Designing a minibinder for a YCII-related domain protein

A glutamine on one of the target's helices stands out in this binding site, offering hydrogen bonds from both its side chain and its backbone. The target is a YCII-related domain-containing protein from Novosphingobium sp. AAP83, possibly a single domain of it, and the minibinder has 91 residues.

Target sequence: MPPDLYVVIAENSAQAPQFLQSLGKAHSEHLAAGAEGVAIVQGGPYLDAEGAIGGGLLIFKSDSEAKVRQFMEQDPYFLAGAVVSLTIYPWRCLRGHPLGHEDMTLASRPQ

Starting binder: SKELSEEQVVTIKRVMALRFNEAYKKKGISVAPEVFDAFADYVIQKFSNGELEFSEESAAKLVDAVVDVYVEIMEKLRKKAEGGEGGAANN

Structure prediction before any mutation:
Amino acid sequence: MPPDLYVVIAENSAQAPQFLQSLGKAHSEHLAAGAEGVAIVQGGPYLDAEGAIGGGLLIFKSDSEAKVRQFMEQDPYFLAGAVVSLTIYPWRCLRGHPLGHEDMTLASRPQ
Amino acid sequence: SKELSEEQVVTIKRVMALRFNEAYKKKGISVAPEVFDAFADYVIQKFSNGELEFSEESAAKLVDAVVDVYVEIMEKLRKKAEGGEGGAANN
């Protein structure tokens, strides 16, 4: 059976802060819209040891790593050079459940 | 020639990223990251060579022209593949 979830780690480049204000809305809209066979399930920033944002952790419903990678590479944030790497693995949710919008204090932050 | 400022380079890449994303959303036409970088470098070079004077308007116009040409080429290639794929399906 093909996997139906993928986890993506998108590491920010040094240029990421330059693009946050100008592309942040387009980036958020890209993720929310999805594409054929790619829908975001969960997402948010991950933090480095100093507590600064290091990038994004995203979970997608999809049957294809290639579709997820292509979708991420068409993100205006990625195209402009705000992301230095994409690491993608098939993923299974064995523990926990997605947080609701009302339950997440970080859900209002753009990714 | 003169090197563009960091802000000018960001302006070019921002507009280009928005235009390519629009083509992806509206037409399903994607661009490889390496191709995006090549087009961004081409636009930067036109301004740094003094062939065009930089402004947000001139940058947007040149970016539009570049993206329009790419989209036209990719639409032609897609139509050839769809027609050839349709012909192959008849075999």
């Amino acid at each position: 059976m093909p996997p139906d979830l993928y986890v993506v780690i998108a590491e920010n480049s040094a240029q990421a802060p330059q693009f946050l204000q100008s592309l942040g809305k387009a980036h958020s809209e890209h993720l929310a819209a999805g594409a054929e066979g790619v829908a975001i399930v969960q997402g948010g920033p991950y933090l480095d040891a100093e507590g600064a944002i290091g990038g994004g952790l995203l979970i997608f419903k999809s049957d294809s790593e290639a579709k997820v990678r292509q979708f991420m590479e068409q993100d205006p944030y990625f195209l402009a050079g705000a992301v230095v790497s994409l690491t993608i693995y098939p993923w299974r949710c064995l523990r926990g459940h997605p947080l609701g919008h009302e339950d997440m204090t970080l859900a209002s932050r753009p990714q | 020639s003169k090197e563009l400022s960091e802000e000018q380079v960001v302006t070019i890449k921002r507009v280009m990223a928005l235009r390519f994303n629009e083509a992806y959303k509206k037409k399903g036409i994607s661009v490889a990251p390496e191709v995006f970088d090549a087009f961004a470098d081409y636009v930067i070079q036109k301004f740094s060579n003094g062939e065009l004077e930089f402004s947000e308007e001139s940058a947007a116009k040149l970016v539009d022209a570049v993206v329009d040409v790419y989209v036209e080429i990719m639409e032609k290639l897609r139509k050839k593949a769809e027609g050839g794929e349709g012909g192959a399906a008849n075999n």

Every structure and every verdict on binding here is computed, not measured.

That glutamine is target Q74. The binder's first helix runs past target F19, L23, P76 and H30, a loop crosses Q74, and the second helix meets target F78, L79 and A80. The starting binder is the first running best.

Mutant 1. Problem: Is it true that A17R leaves predicted binding unaffected? Solution: No, predicted binding drops sharply. Binder A17, on the first helix, rests against target P76 and A80, whereas the arginine mutant has no reliable placement. This snug, nonpolar spot probably lacks room for a long, charged side chain.

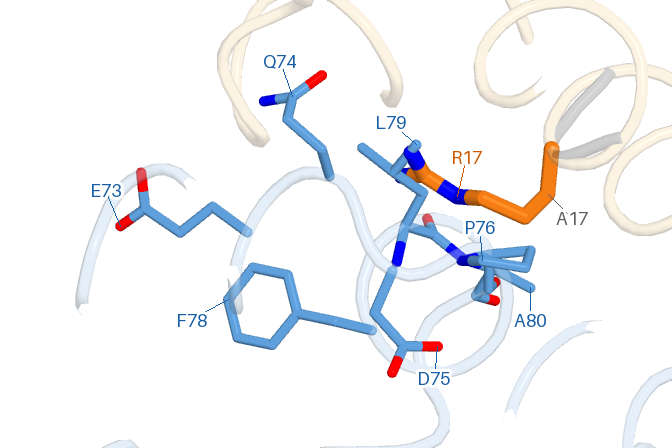
A17R overlaid on the earlier pose near target P76, L79 and A80, with the old side chain gray, the new one orange and target residues blue. Here and below, any dashes link polar atoms that lie close in one sampled model; the text goes by what most predictions agree on, which may be fewer bonds.

Mutant 2. Problem: Would Y24V be expected to mature affinity? Solution: No, it severely erodes predicted affinity. Binder Y24, late in the first helix, lies against target H30 and Q74, but valine keeps no lasting contact. The binder shifts, losing the hydrogen bonds from its N21 and S30. Valine may be too short to brace this region.

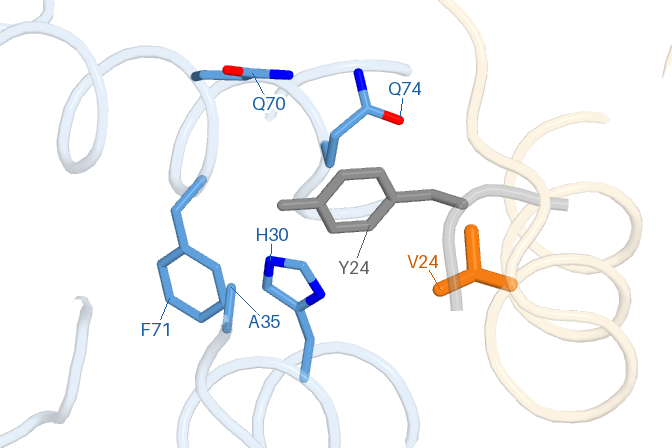
Y24V beside target H30, F71 and Q74.

Mutant 3. Problem: Would A17E with F36M tighten or loosen the modelled grip? Solution: Loosen it greatly, by prediction. Binder A17 and second-helix F36 together cover target P76, L79 and A80, and the mutant cannot be placed with confidence. Burying a charge there is plausibly costly, though the two effects cannot be separated.

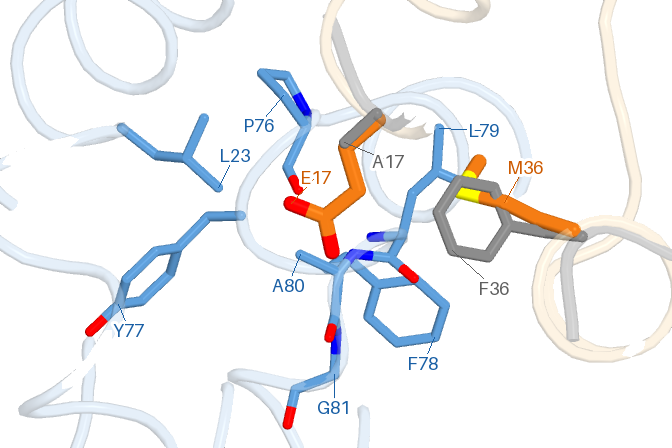
A17E and F36M superimposed on the earlier pose near target P76, L79 and A80.

Mutant 4. Problem: Does Y24N with S30G strengthen the binder's predicted hold? Solution: No, computed binding gets much weaker. Asparagine only grazes target H30 and Q74, while glycine in the loop gives up serine's hydrogen bond to target Q70. Binder N21 also loses its bond to the target Q74 backbone. The smaller pair seems to leave this surface poorly covered.

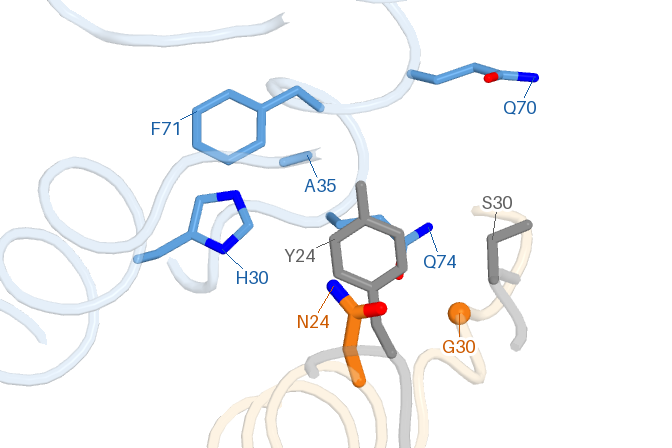
Y24N and S30G facing target H30, Q70 and Q74.

Mutant 5. Problem: Is it true that Y24K with N90A leaves modelled binding unchanged? Solution: No, modelled binding falls steeply, and no dependable complex emerges. Binder N90, in the tail, has no stable target contact, so the likelier cause is replacing the tyrosine that leans on target H30 and Q74 with a flexible, charged lysine.

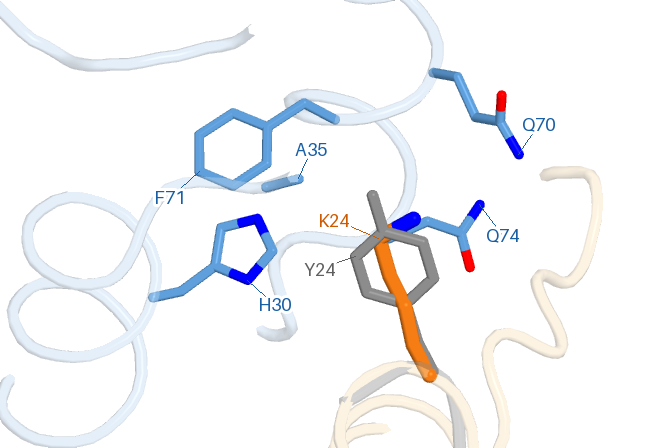
Y24K overlaid on the earlier pose beside target H30 and Q74.

Mutant 6. Problem: Would E6A with V10Q count as affinity-maturing in the prediction? Solution: Yes, predicted affinity improves, and both substitutions enter the running best. On the first helix, glutamine keeps valine's packing against target Q18 and F19 and adds a hydrogen bond to Q18. Binder Y24 also gains contact with target F71. Position 6 makes no lasting contact either way, but neither substitution is tested alone.

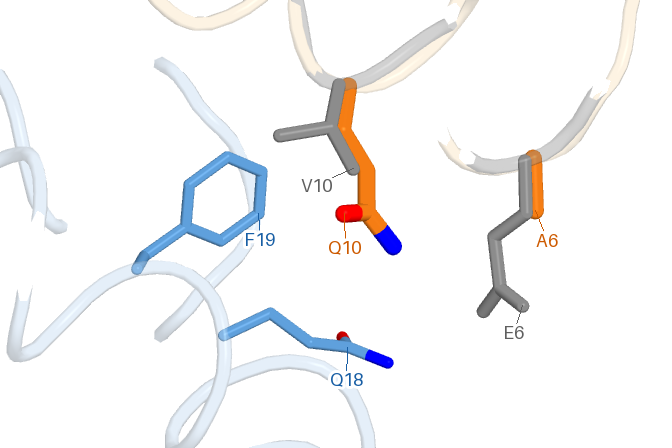
V10Q and E6A, with target Q18 and F19.

Mutant 7. Problem: Would A17M with F36I tighten or loosen the predicted grip? Solution: It is predicted to loosen drastically. Binder A17 and F36 ordinarily fit against target P76, L79 and A80, but this mutant finds no convincing arrangement. Both replacements are nonpolar, which suggests that this patch needs the proper size and shape as well.

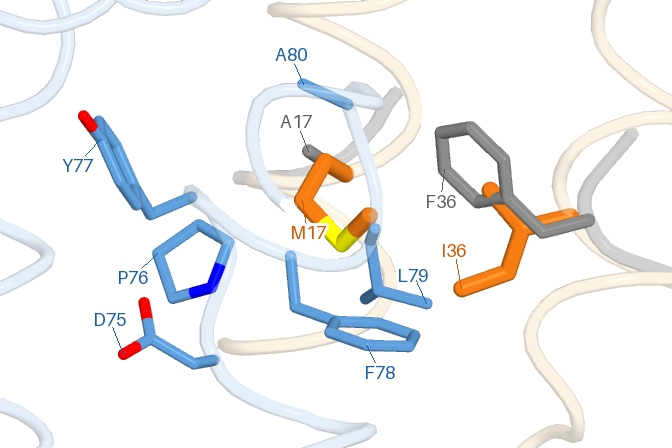
A17M and F36I laid over the earlier pose near target P76, L79 and A80.

Mutant 8. Problem: Does K13M with F20Y strengthen the modelled hold? Solution: No, predicted binding is far weaker. First-helix K13 and F20 merely brush target A80 and L79, respectively, and their replacements lose even that. The binder moves, and its S30, V31 and F36 lose contact with target Q70, L79 and A80, respectively. The faint original contacts do not explain so large a disruption.

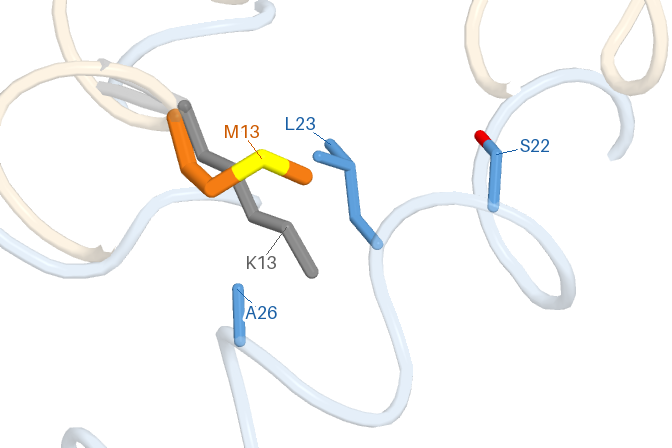
K13M near target S22, L23 and A26, with the old binder laid onto the new pose.

Mutant 9. Problem: Is predicted binding indifferent to A17L with N21W? Solution: No, it is predicted to drop heavily, with no trustworthy bound structure. Binder N21, on the first helix, hydrogen-bonds to target H30 and the Q74 backbone, and shares target P76 with binder A17. Two bulkier side chains probably crowd this close approach.

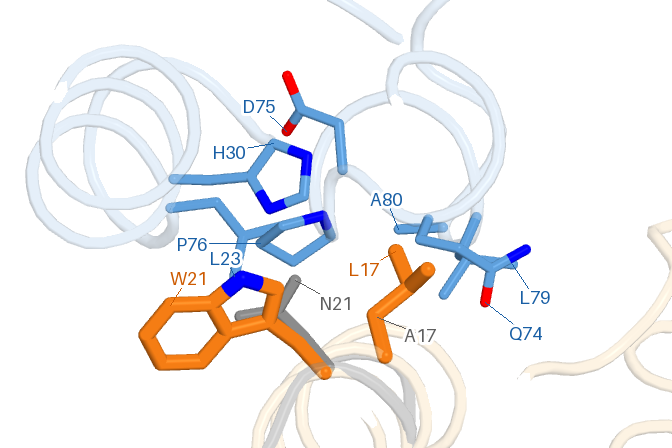
N21W and A17L overlaid on the earlier pose near target H30, Q74 and P76.

Mutant 10. Problem: Would Q10K with Y24K be expected to mature affinity? Solution: No, computed affinity erodes badly. In the running best, Q10 meets target Q18 and F19, while Y24 meets target H30, F71 and Q74. The mutant's placement is uncertain, but none of those partners offers lysine a negative charge.

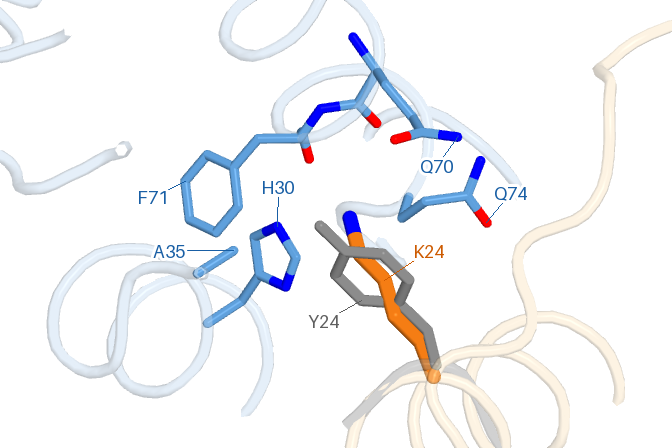
Y24K superimposed on the earlier pose near target H30, F71 and Q74.

Mutant 11. Problem: Would Q10I with Y24K tighten or loosen the computed grip? Solution: Loosen it severely, the prediction says. Isoleucine could plausibly suit target F19, yet no credible complex forms. Y24K fares poorly with three different companions, pointing to the change beside target H30 and Q74 as the likely common cause.

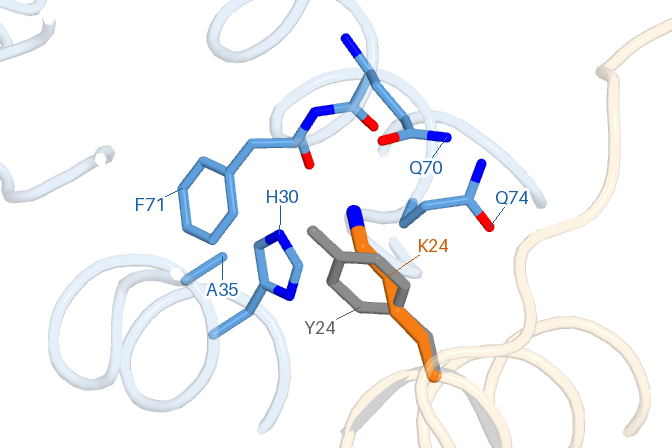
Y24K set on the earlier pose among target H30, Q70, F71 and Q74.

Mutant 12. Problem: Does Y24Q with P33R strengthen predicted binding? Solution: No, it is predicted to weaken greatly. The mutant gives up both the tyrosine against target H30, F71 and Q74 and the second-helix proline against target E73 and F78. It cannot be docked reliably, so whether arginine could pair with E73 remains open.

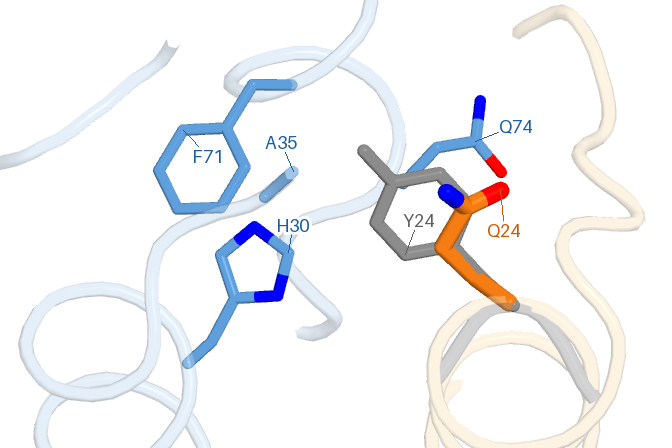
Y24Q overlaid on the earlier pose beside target H30, F71 and Q74.

Mutant 13. Problem: Is it true that S30I leaves computed binding unaffected? Solution: No, computed binding rises, and S30I joins the running best. This loop position trades a hydrogen bond to target Q70 for packing against it, and still touches target Q74. The larger side chain may cover the two glutamines well enough to outweigh both that bond and binder Y24's lost contact with target F71.

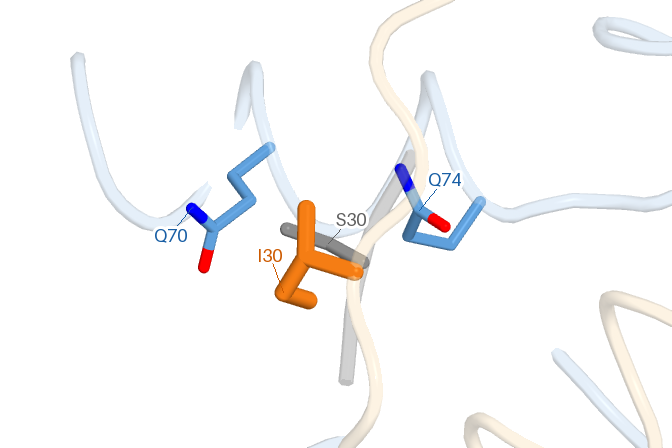
S30I beside target Q70 and Q74.

Mutant 14. Problem: Would Q10R with I30V mature modelled affinity? Solution: No, modelled affinity stays about flat, and neither substitution is kept. Arginine preserves the packing against target Q18 and F19 and reaches target Q15 with a hydrogen bond. Valine, like isoleucine, touches target Q70 and Q74. The two changes may be neutral or may offset each other.

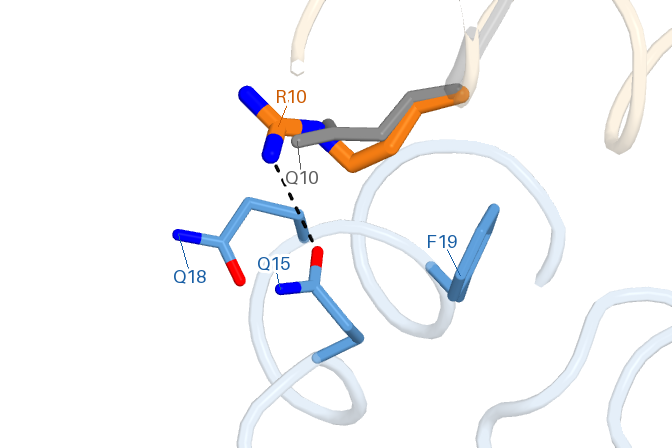
Q10R with target Q15, Q18 and F19.

Mutant 15. Problem: Would Q10V with R14S tighten or loosen the predicted grip? Solution: Tighten it, by prediction, and both pass into the running best. The restored valine still lies against target Q18 and F19. A helical turn along, serine hydrogen-bonds to target S22, which arginine only leaned on, and keeps contact with target L23, although binder A17 leaves target A80. The new bond may help, but the gain belongs to the pair.

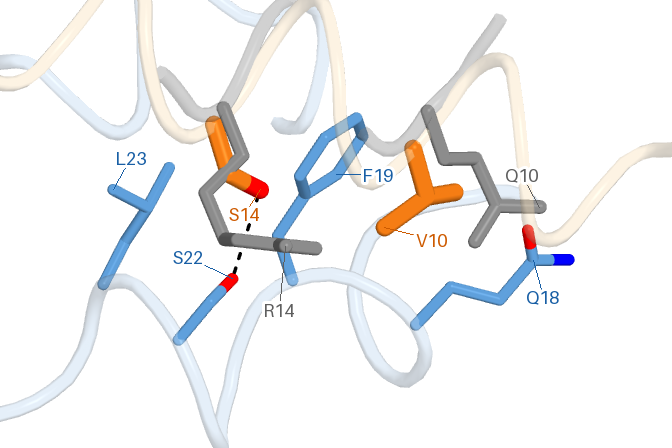
R14S and Q10V facing target Q18, F19, S22 and L23.

Mutant 16. Problem: Does N21H strengthen the computed hold? Solution: No, predicted binding stays roughly where it was, and asparagine remains. Histidine rests against target H30 and P76 without asparagine's hydrogen bonds to H30 and the Q74 backbone, and binder I30 loses touch with target Q70. Packing by the ring may compensate.

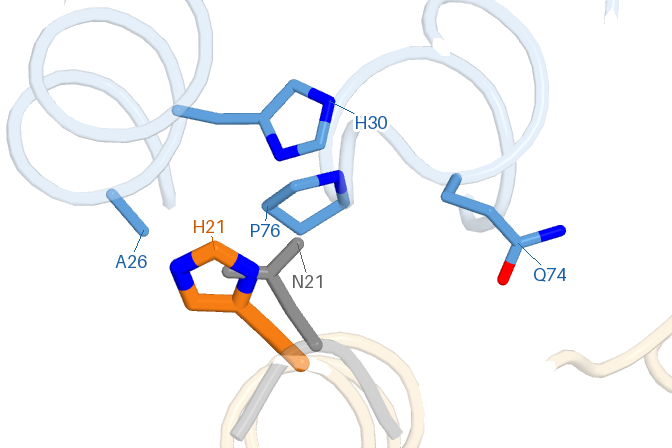
N21H among target A26, H30, Q74 and P76.

Mutant 17. Problem: Is it true that K13E with P33E leaves predicted binding intact? Solution: No, predicted binding plunges, leaving no well-defined complex. In the running best, K13 lies against target F19 and A80, and P33 against target E73 and F78. Repulsion between the new glutamate at 33 and target E73 is one possible contributor.

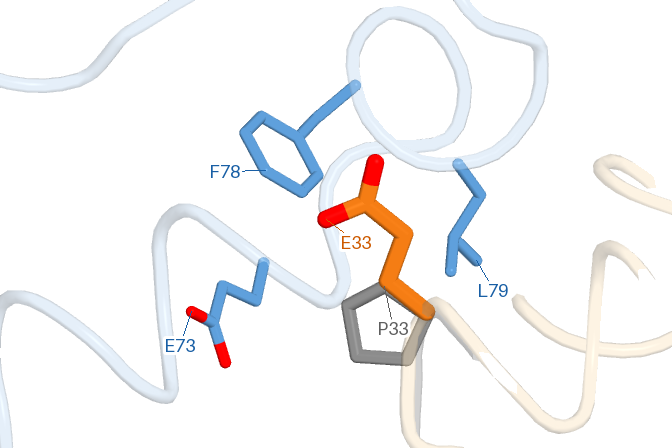
P33E overlaid on the earlier pose near target E73, F78 and L79.

Mutant 18. Problem: Would Y24L with I30Q be predicted to mature affinity? Solution: No, predicted affinity is about level, so the running best stands. Leucine only skims target H30 and Q74, and binder N21 loses its hydrogen bonds. Other gains may balance this: binder Q30 hydrogen-bonds to target Q70, binder K25 forms a salt bridge with target E29, and binder P33 reaches target L79.

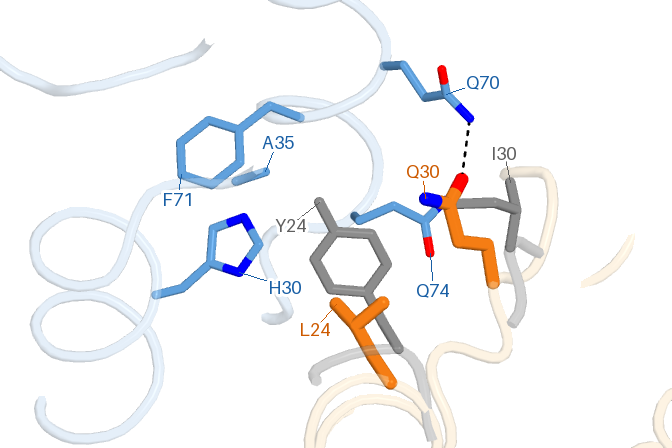
I30Q and Y24L beside target H30, Q70 and Q74.

Mutant 19. Problem: Would P33M tighten or loosen the modelled grip? Solution: Likely neither, as predicted binding is about the same, and proline stays. Methionine keeps contact with target F78 but not E73, while binder Y24 regains target F71. Nonpolar contact with F78 may matter more here than proline's rigidity.

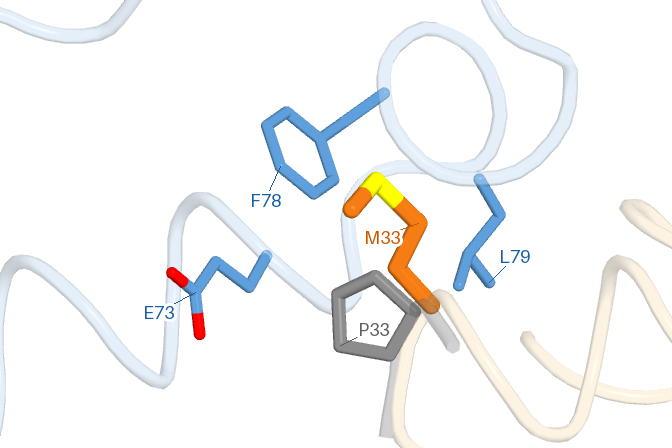
P33M near target E73, F78 and L79.

The best design overall is mutant 15, which differs from the start by E6A, R14S and S30I. It is predicted to bind far better than the starting binder, and its interface is modelled with confidence.

Final binder: SKELSAEQVVTIKSVMALRFNEAYKKKGIIVAPEVFDAFADYVIQKFSNGELEFSEESAAKLVDAVVDVYVEIMEKLRKKAEGGEGGAANN

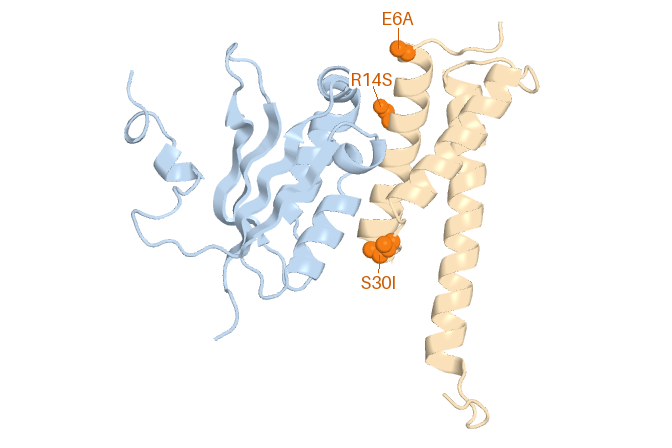
The final complex, with the target pale blue, the binder pale orange and side chains that differ from the start as orange spheres.

Along the binder's first helix, the predictions favor a side chain at 10 that packs against target Q18 and F19, as valine, glutamine and arginine all do. Serine at 14, tested together with valine at 10, suits target S22. Position 17 is best left as alanine against target P76, while 21 accepts asparagine or histidine beside target H30. Tyrosine is favored at 24, across target H30 and Q74. Leucine is its only tolerated replacement, seen alongside I30Q in an already improved design.

In the loop and second helix, the predictions favor isoleucine over serine at 30, against target Q70 and Q74, with the backbone of binder V31 hydrogen-bonded to Q74. Proline or methionine at 33 covers target F78, and binder F36 covers target L79 and A80.

The predictions argue most clearly against larger residues at 17, and against valine, lysine or an amide side chain at 24. Replacing binder K13, F20 or F36, or placing a charge at 33, also looks risky, although that evidence comes only from paired substitutions.